Side-chain replacements in a minibinder for ribosome-recycling factor

The target was ribosome-recycling factor from an unclassified member of the Parcubacteria group, possibly a single domain of it: MDKQLVDNLKRELSGVLEFLKNDLGQIRSGRANPALVENIKIDAYGSKMNLKEVASILVPDAKTLLIQVWDKGLINSVVKGIEESRLGLTPNIEGQNIKLIVPPLVEERKKELTKLLHDKLEQARIRIRRGRDEVWHKVQNLEKEKKISEDDKFRAKDELQKVVDEYNKKVKEMGEGKERELK

The starting design was a minibinder of 94 residues: MSIVEQVREALERAVRVPAEDLEAELERFFAERGRRPEVEFGENPLQKFLILVGAVMQFVIYEYDLTLEELEELEELGYDAVEAYKEKLRREAQ

The site on the target comprised strand residues, including Ser47 to Met49, Ala55 to Leu58, Gln68 and Asn97, a short helical stretch from Lys52 to Val54, and the loop residues Tyr45, Trp70, Asp71 and Gln96. The binder met it with its third and fourth helices. All structures and binding effects described here were predicted by computation, not measured. Each mutant was made from, and compared with, the best design so far, called the template. Replaced residues always belong to the binder.

The first mutant carried isoleucine in place of Val17, asparagine in place of Gln58 and phenylalanine in place of Tyr79, and its modelled interaction was stronger. In helix 3, the shorter Asn58 exchanged a hydrogen bond to the backbone of target Ile57 for bonds to target Ser56 and the Lys52 backbone. In helix 4, Phe79 lacked the hydroxyl for bonding to target Asn97 but still lay against target Trp70 and Gln96. Loop position 17 had no lasting target contact. The gain could not be assigned to one replacement, and all three entered the template.

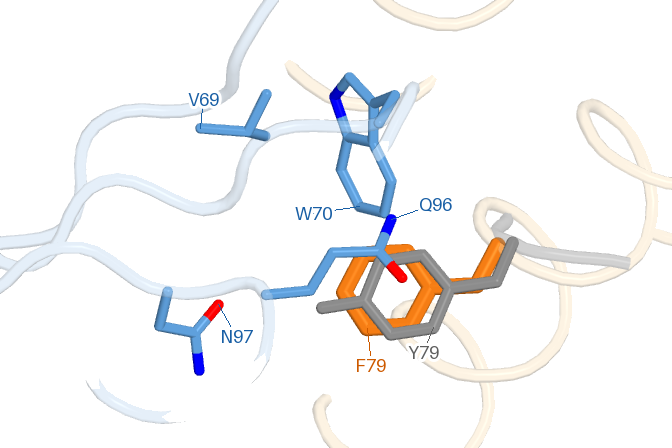
Phenylalanine in place of Tyr79 beside target Trp70, Gln96 and Asn97, with the old side chain in gray, the new in orange and target residues in blue. In every panel, a dashed line is a polar contact in that particular model; a bond that most other predictions lack is treated as absent in the text.

With arginine in place of Gln47, leucine in place of Met57 and leucine in place of Val82, the modelled interaction became much weaker. Gln47 had touched target Tyr45 and Met49 and bonded to target Ser47, while Met57 and Val82 had both rested against target Trp70. No reliable complex was predicted, so the cause remained open, although a new charge or altered shapes around the tryptophan could have spoiled the fit.

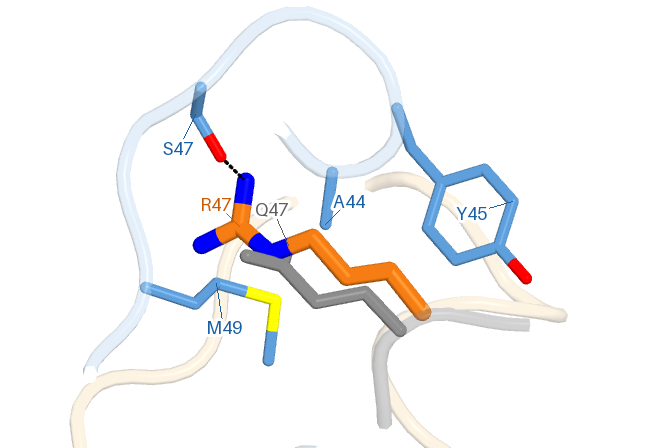
Arginine in place of Gln47, with target Ala44, Tyr45, Ser47 and Met49.

Arginine in place of Gly42, alone, strengthened the modelled interaction. The loop glycine had made no persistent contact, whereas arginine bonded to the backbone of target Lys48, lay along target Met49 and formed a salt bridge with target Glu53. Extending the interface to this loop apparently outweighed the contacts lost by binder Gln47 with target Tyr45, and by binder Leu50 with target Val54 and Trp70. Arg42 was carried forward.

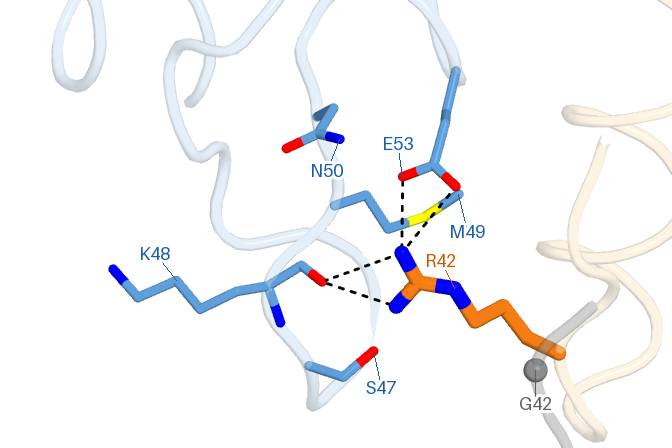
Arginine in place of Gly42, with target Ser47 to Asn50 and Glu53.

The next mutant had leucine in place of Gln47, serine in place of Gly54 and arginine in place of Ala84, and gave a stronger modelled interaction. Leu47 gave up hydrogen bonds to target Ala44 and Ser47 but kept the contact with target Met49, a natural partner for a nonpolar side chain. Gly54, in helix 3, had only grazed the target; serine bonded to the backbone of target Glu53, Val54 and Ala55. Position 84 stayed clear of the target, and binder Leu50 regained target Trp70. A small hydroxyl reaching exposed backbone was a plausible source of the gain, though it was not tested alone. This mutant became the template.

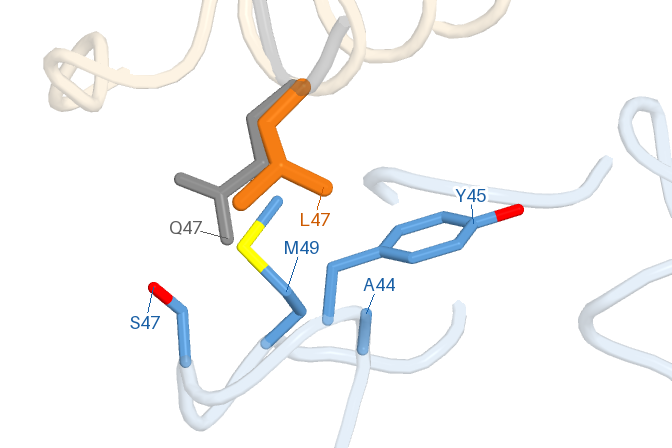
Leucine in place of Gln47, with target Ala44, Tyr45, Ser47 and Met49.

Arginine in place of Leu50 made the modelled interaction far weaker. The leucine, in helix 3, had sat against target Trp70 and Asp71, and without it no dependable binding arrangement emerged. Despite the nearby aspartate, the position probably could not accommodate a long, charged side chain.

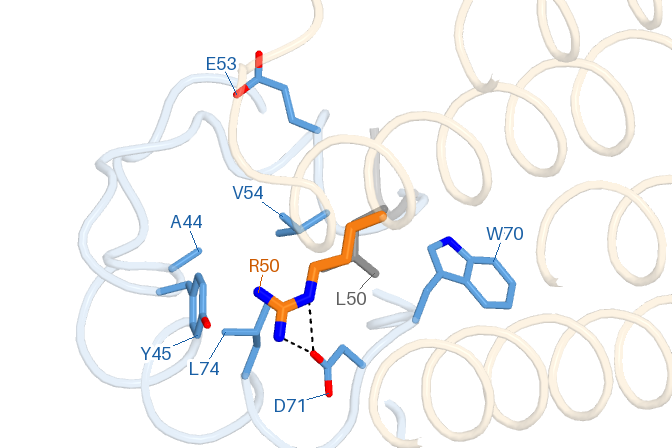
Arginine in place of Leu50, with target residues including Tyr45, Val54, Trp70 and Asp71.

Asparagine in place of Arg42 left the modelled interaction about the same. A hydrogen bond to target Ser47 took over from the arginine's contacts with target Lys48, Met49 and Glu53, suggesting that the salt bridge was dispensable. The template kept arginine.

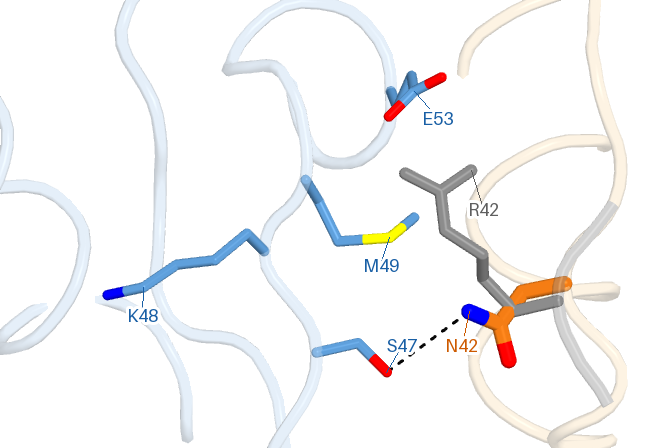
Asparagine in place of Arg42, with target Ser47, Lys48, Met49 and Glu53.

With alanine in place of Pro37, the modelled interaction hardly changed. Neither residue engaged the target from this loop position, and the proline was retained.

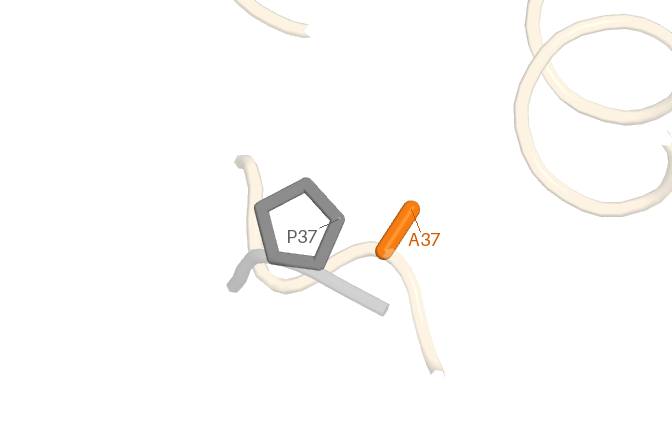
Alanine in place of Pro37, with the old binder laid onto the new pose and no target residue close enough to draw.

Histidine in place of Arg42 produced no clear change in the modelled interaction. Like asparagine, it bonded to target Ser47, and it also leaned against that residue. Arginine, asparagine and histidine could all hydrogen-bond to this target strand, which may explain why they performed alike. Arg42 remained.

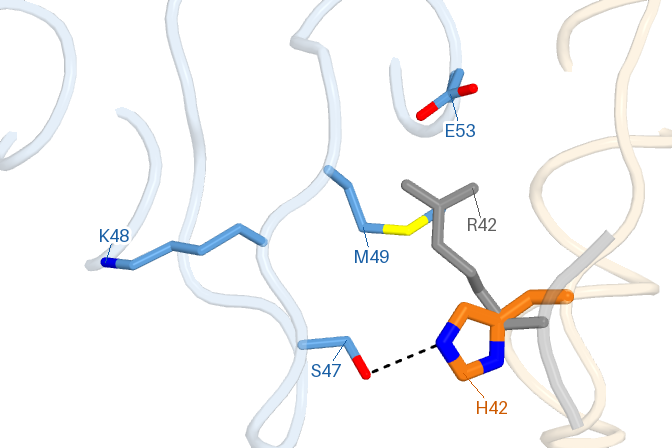
Histidine in place of Arg42, with target Ser47, Lys48, Met49 and Glu53.

A mutant with alanine in place of Leu47, aspartate in place of Leu74 and leucine in place of Lys86 showed a much weaker modelled interaction. Ala47 still touched target Met49, but Asp74 lost the leucine's faint contact with target Trp70. Leu86, in helix 4, stayed beside target Asp71 without the lysine's salt bridge. Since binder Glu83 also lay near that aspartate, removing the positive charge may have left their repulsion uncompensated. Binder Leu50 shifted toward target Tyr45 and Val54, and no single cause could be separated.

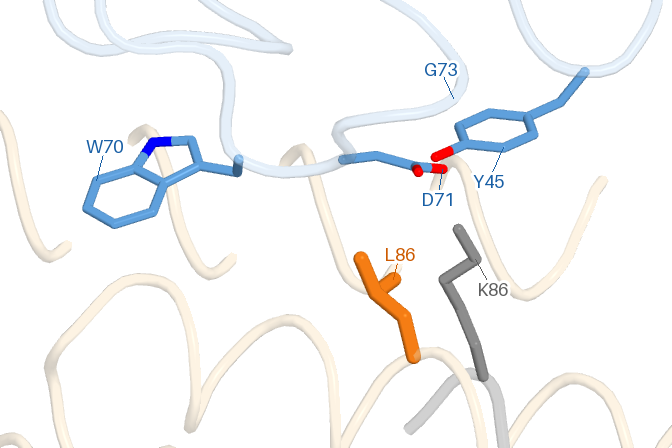
Leucine in place of Lys86, with target Tyr45, Trp70, Asp71 and Gly73.

Glutamine in place of Leu47, methionine in place of Ser54 and glutamine in place of Asn58 together weakened the modelled interaction greatly. Gln47 recovered its earlier hydrogen bonds. Met54, however, touched target Lys52 and Glu53 without the serine's backbone bonds, and Gln58 only brushed the target where asparagine had bonded to Lys52 and Ser56. The pattern suggested that short polar side chains suited positions 54 and 58, although neither was isolated.

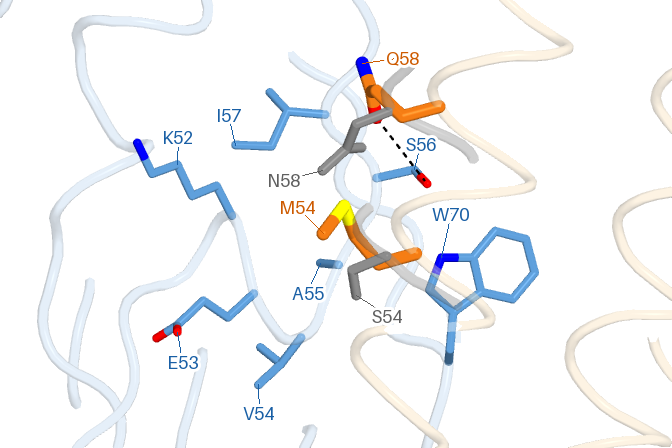
Methionine in place of Ser54 and glutamine in place of Asn58, with target Lys52 to Ile57 and Trp70.

Glutamate in place of Ile61 had little effect on the modelled interaction. It preserved the helix 3 contact with target Leu58 and added a hydrogen bond to target Ser56, while binder Asn58 lost its close fit against that serine. Gain and loss may have cancelled, and isoleucine was kept.

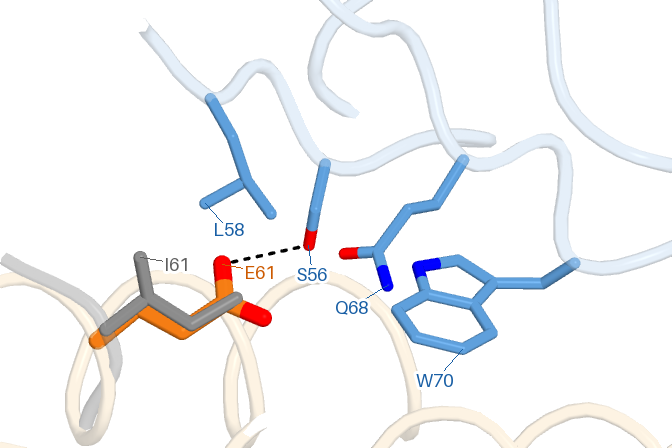
Glutamate in place of Ile61, with target Ser56, Leu58, Gln68 and Trp70.

When leucine in place of Glu40, phenylalanine in place of Leu50 and lysine in place of Glu75 were combined, the modelled interaction became far weaker. Loop position 40 lost a marginal contact with target Glu53, and Lys75 touched target Gln68 without the glutamate's hydrogen bonds. Phe50 left target Trp70 and reached target Tyr45, Val54 and Leu74, while binder Ser54 lost its bonds to the backbone of target Val54 and Ala55. The larger ring may have displaced helix 3, but the other replacements could also have contributed.

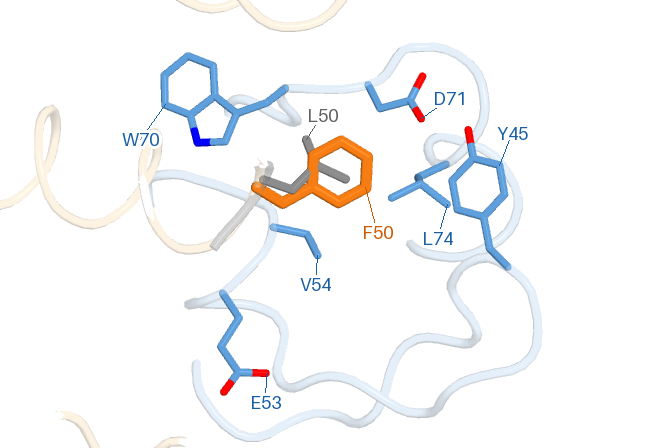
Phenylalanine in place of Leu50, with target residues including Tyr45, Val54, Trp70 and Leu74.

Arginine in place of Leu50, histidine in place of Asn58 and tyrosine in place of Glu75 yielded a much weaker modelled interaction. No trustworthy complex was obtained, so the new contacts were unknown. Arg50 alone had done the same, leaving the other two replacements impossible to judge.

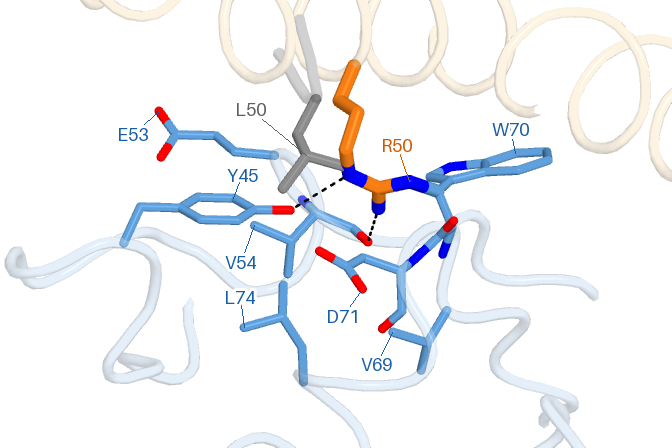
Arginine in place of Leu50, with target residues including Tyr45, Val69, Trp70 and Asp71.

The modelled interaction was essentially unchanged by alanine in place of Glu75. Hydrogen bonds from helix 4 to target Gln68 and Asn97 gave way to slight contact with target Gln68 and Trp70. These bonds evidently added little, perhaps because water could satisfy the same groups. The template kept glutamate.

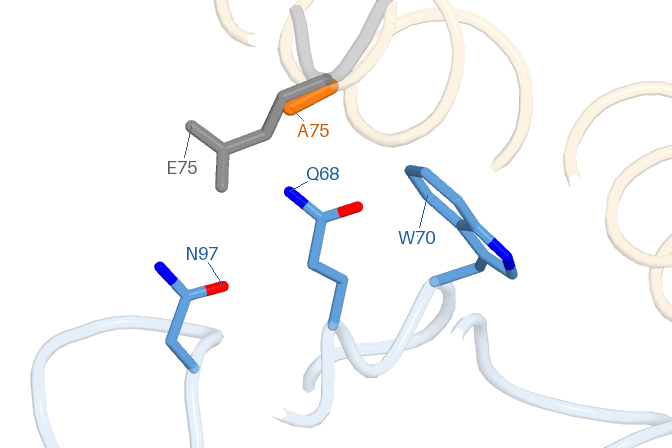
Alanine in place of Glu75, with target Gln68, Trp70 and Asn97.

Isoleucine in place of Glu40 left the modelled interaction much as before and was not adopted. Both residues merely skimmed target Glu53, consistent with a peripheral position.

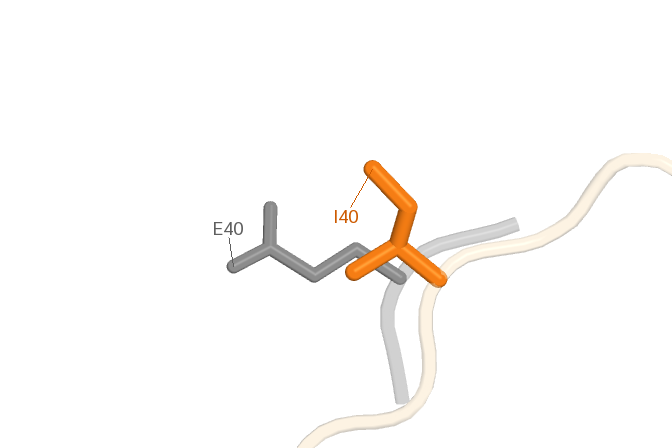
Isoleucine in place of Glu40, with no target residue close enough to draw.

The best design was therefore the fourth mutant, carrying Ile17, Arg42, Leu47, Ser54, Asn58, Phe79 and Arg84. Its interface was confidently predicted, and its modelled interaction was far stronger than that of the starting design.

Its sequence was: MSIVEQVREALERAVRIPAEDLEAELERFFAERGRRPEVEFRENPLLKFLILVSAVMNFVIYEYDLTLEELEELEELGFDAVERYKEKLRREAQ

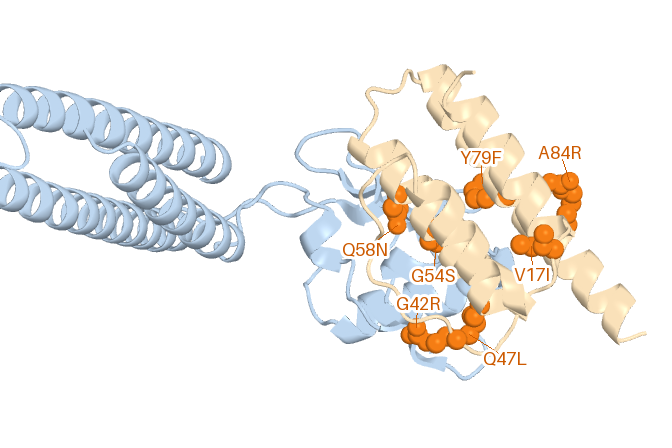
The whole final complex, with the target in pale blue, the binder in pale orange and side chains that differ from the start as orange spheres.

Overall, the predictions favored a nonpolar surface around target Trp70, supplied by binder Leu50, Val53, Met57, Phe79 and Val82, with binder Leu46 against target Tyr45 and binder Leu47 and Ile51 against target Met49. They also favored a hydrogen-bonding side chain at binder position 42 and, on evidence from combined replacements only, short polar residues at 54 and 58 and a lysine at 86 facing target Asp71. Binder positions 37, 40, 61 and 75 tolerated the single replacements tried. The clearest thing to avoid was arginine at binder position 50; an aromatic ring there, longer side chains at 54 and 58, and loss of the charge at 86 each appeared in mutants with much weaker predicted binding.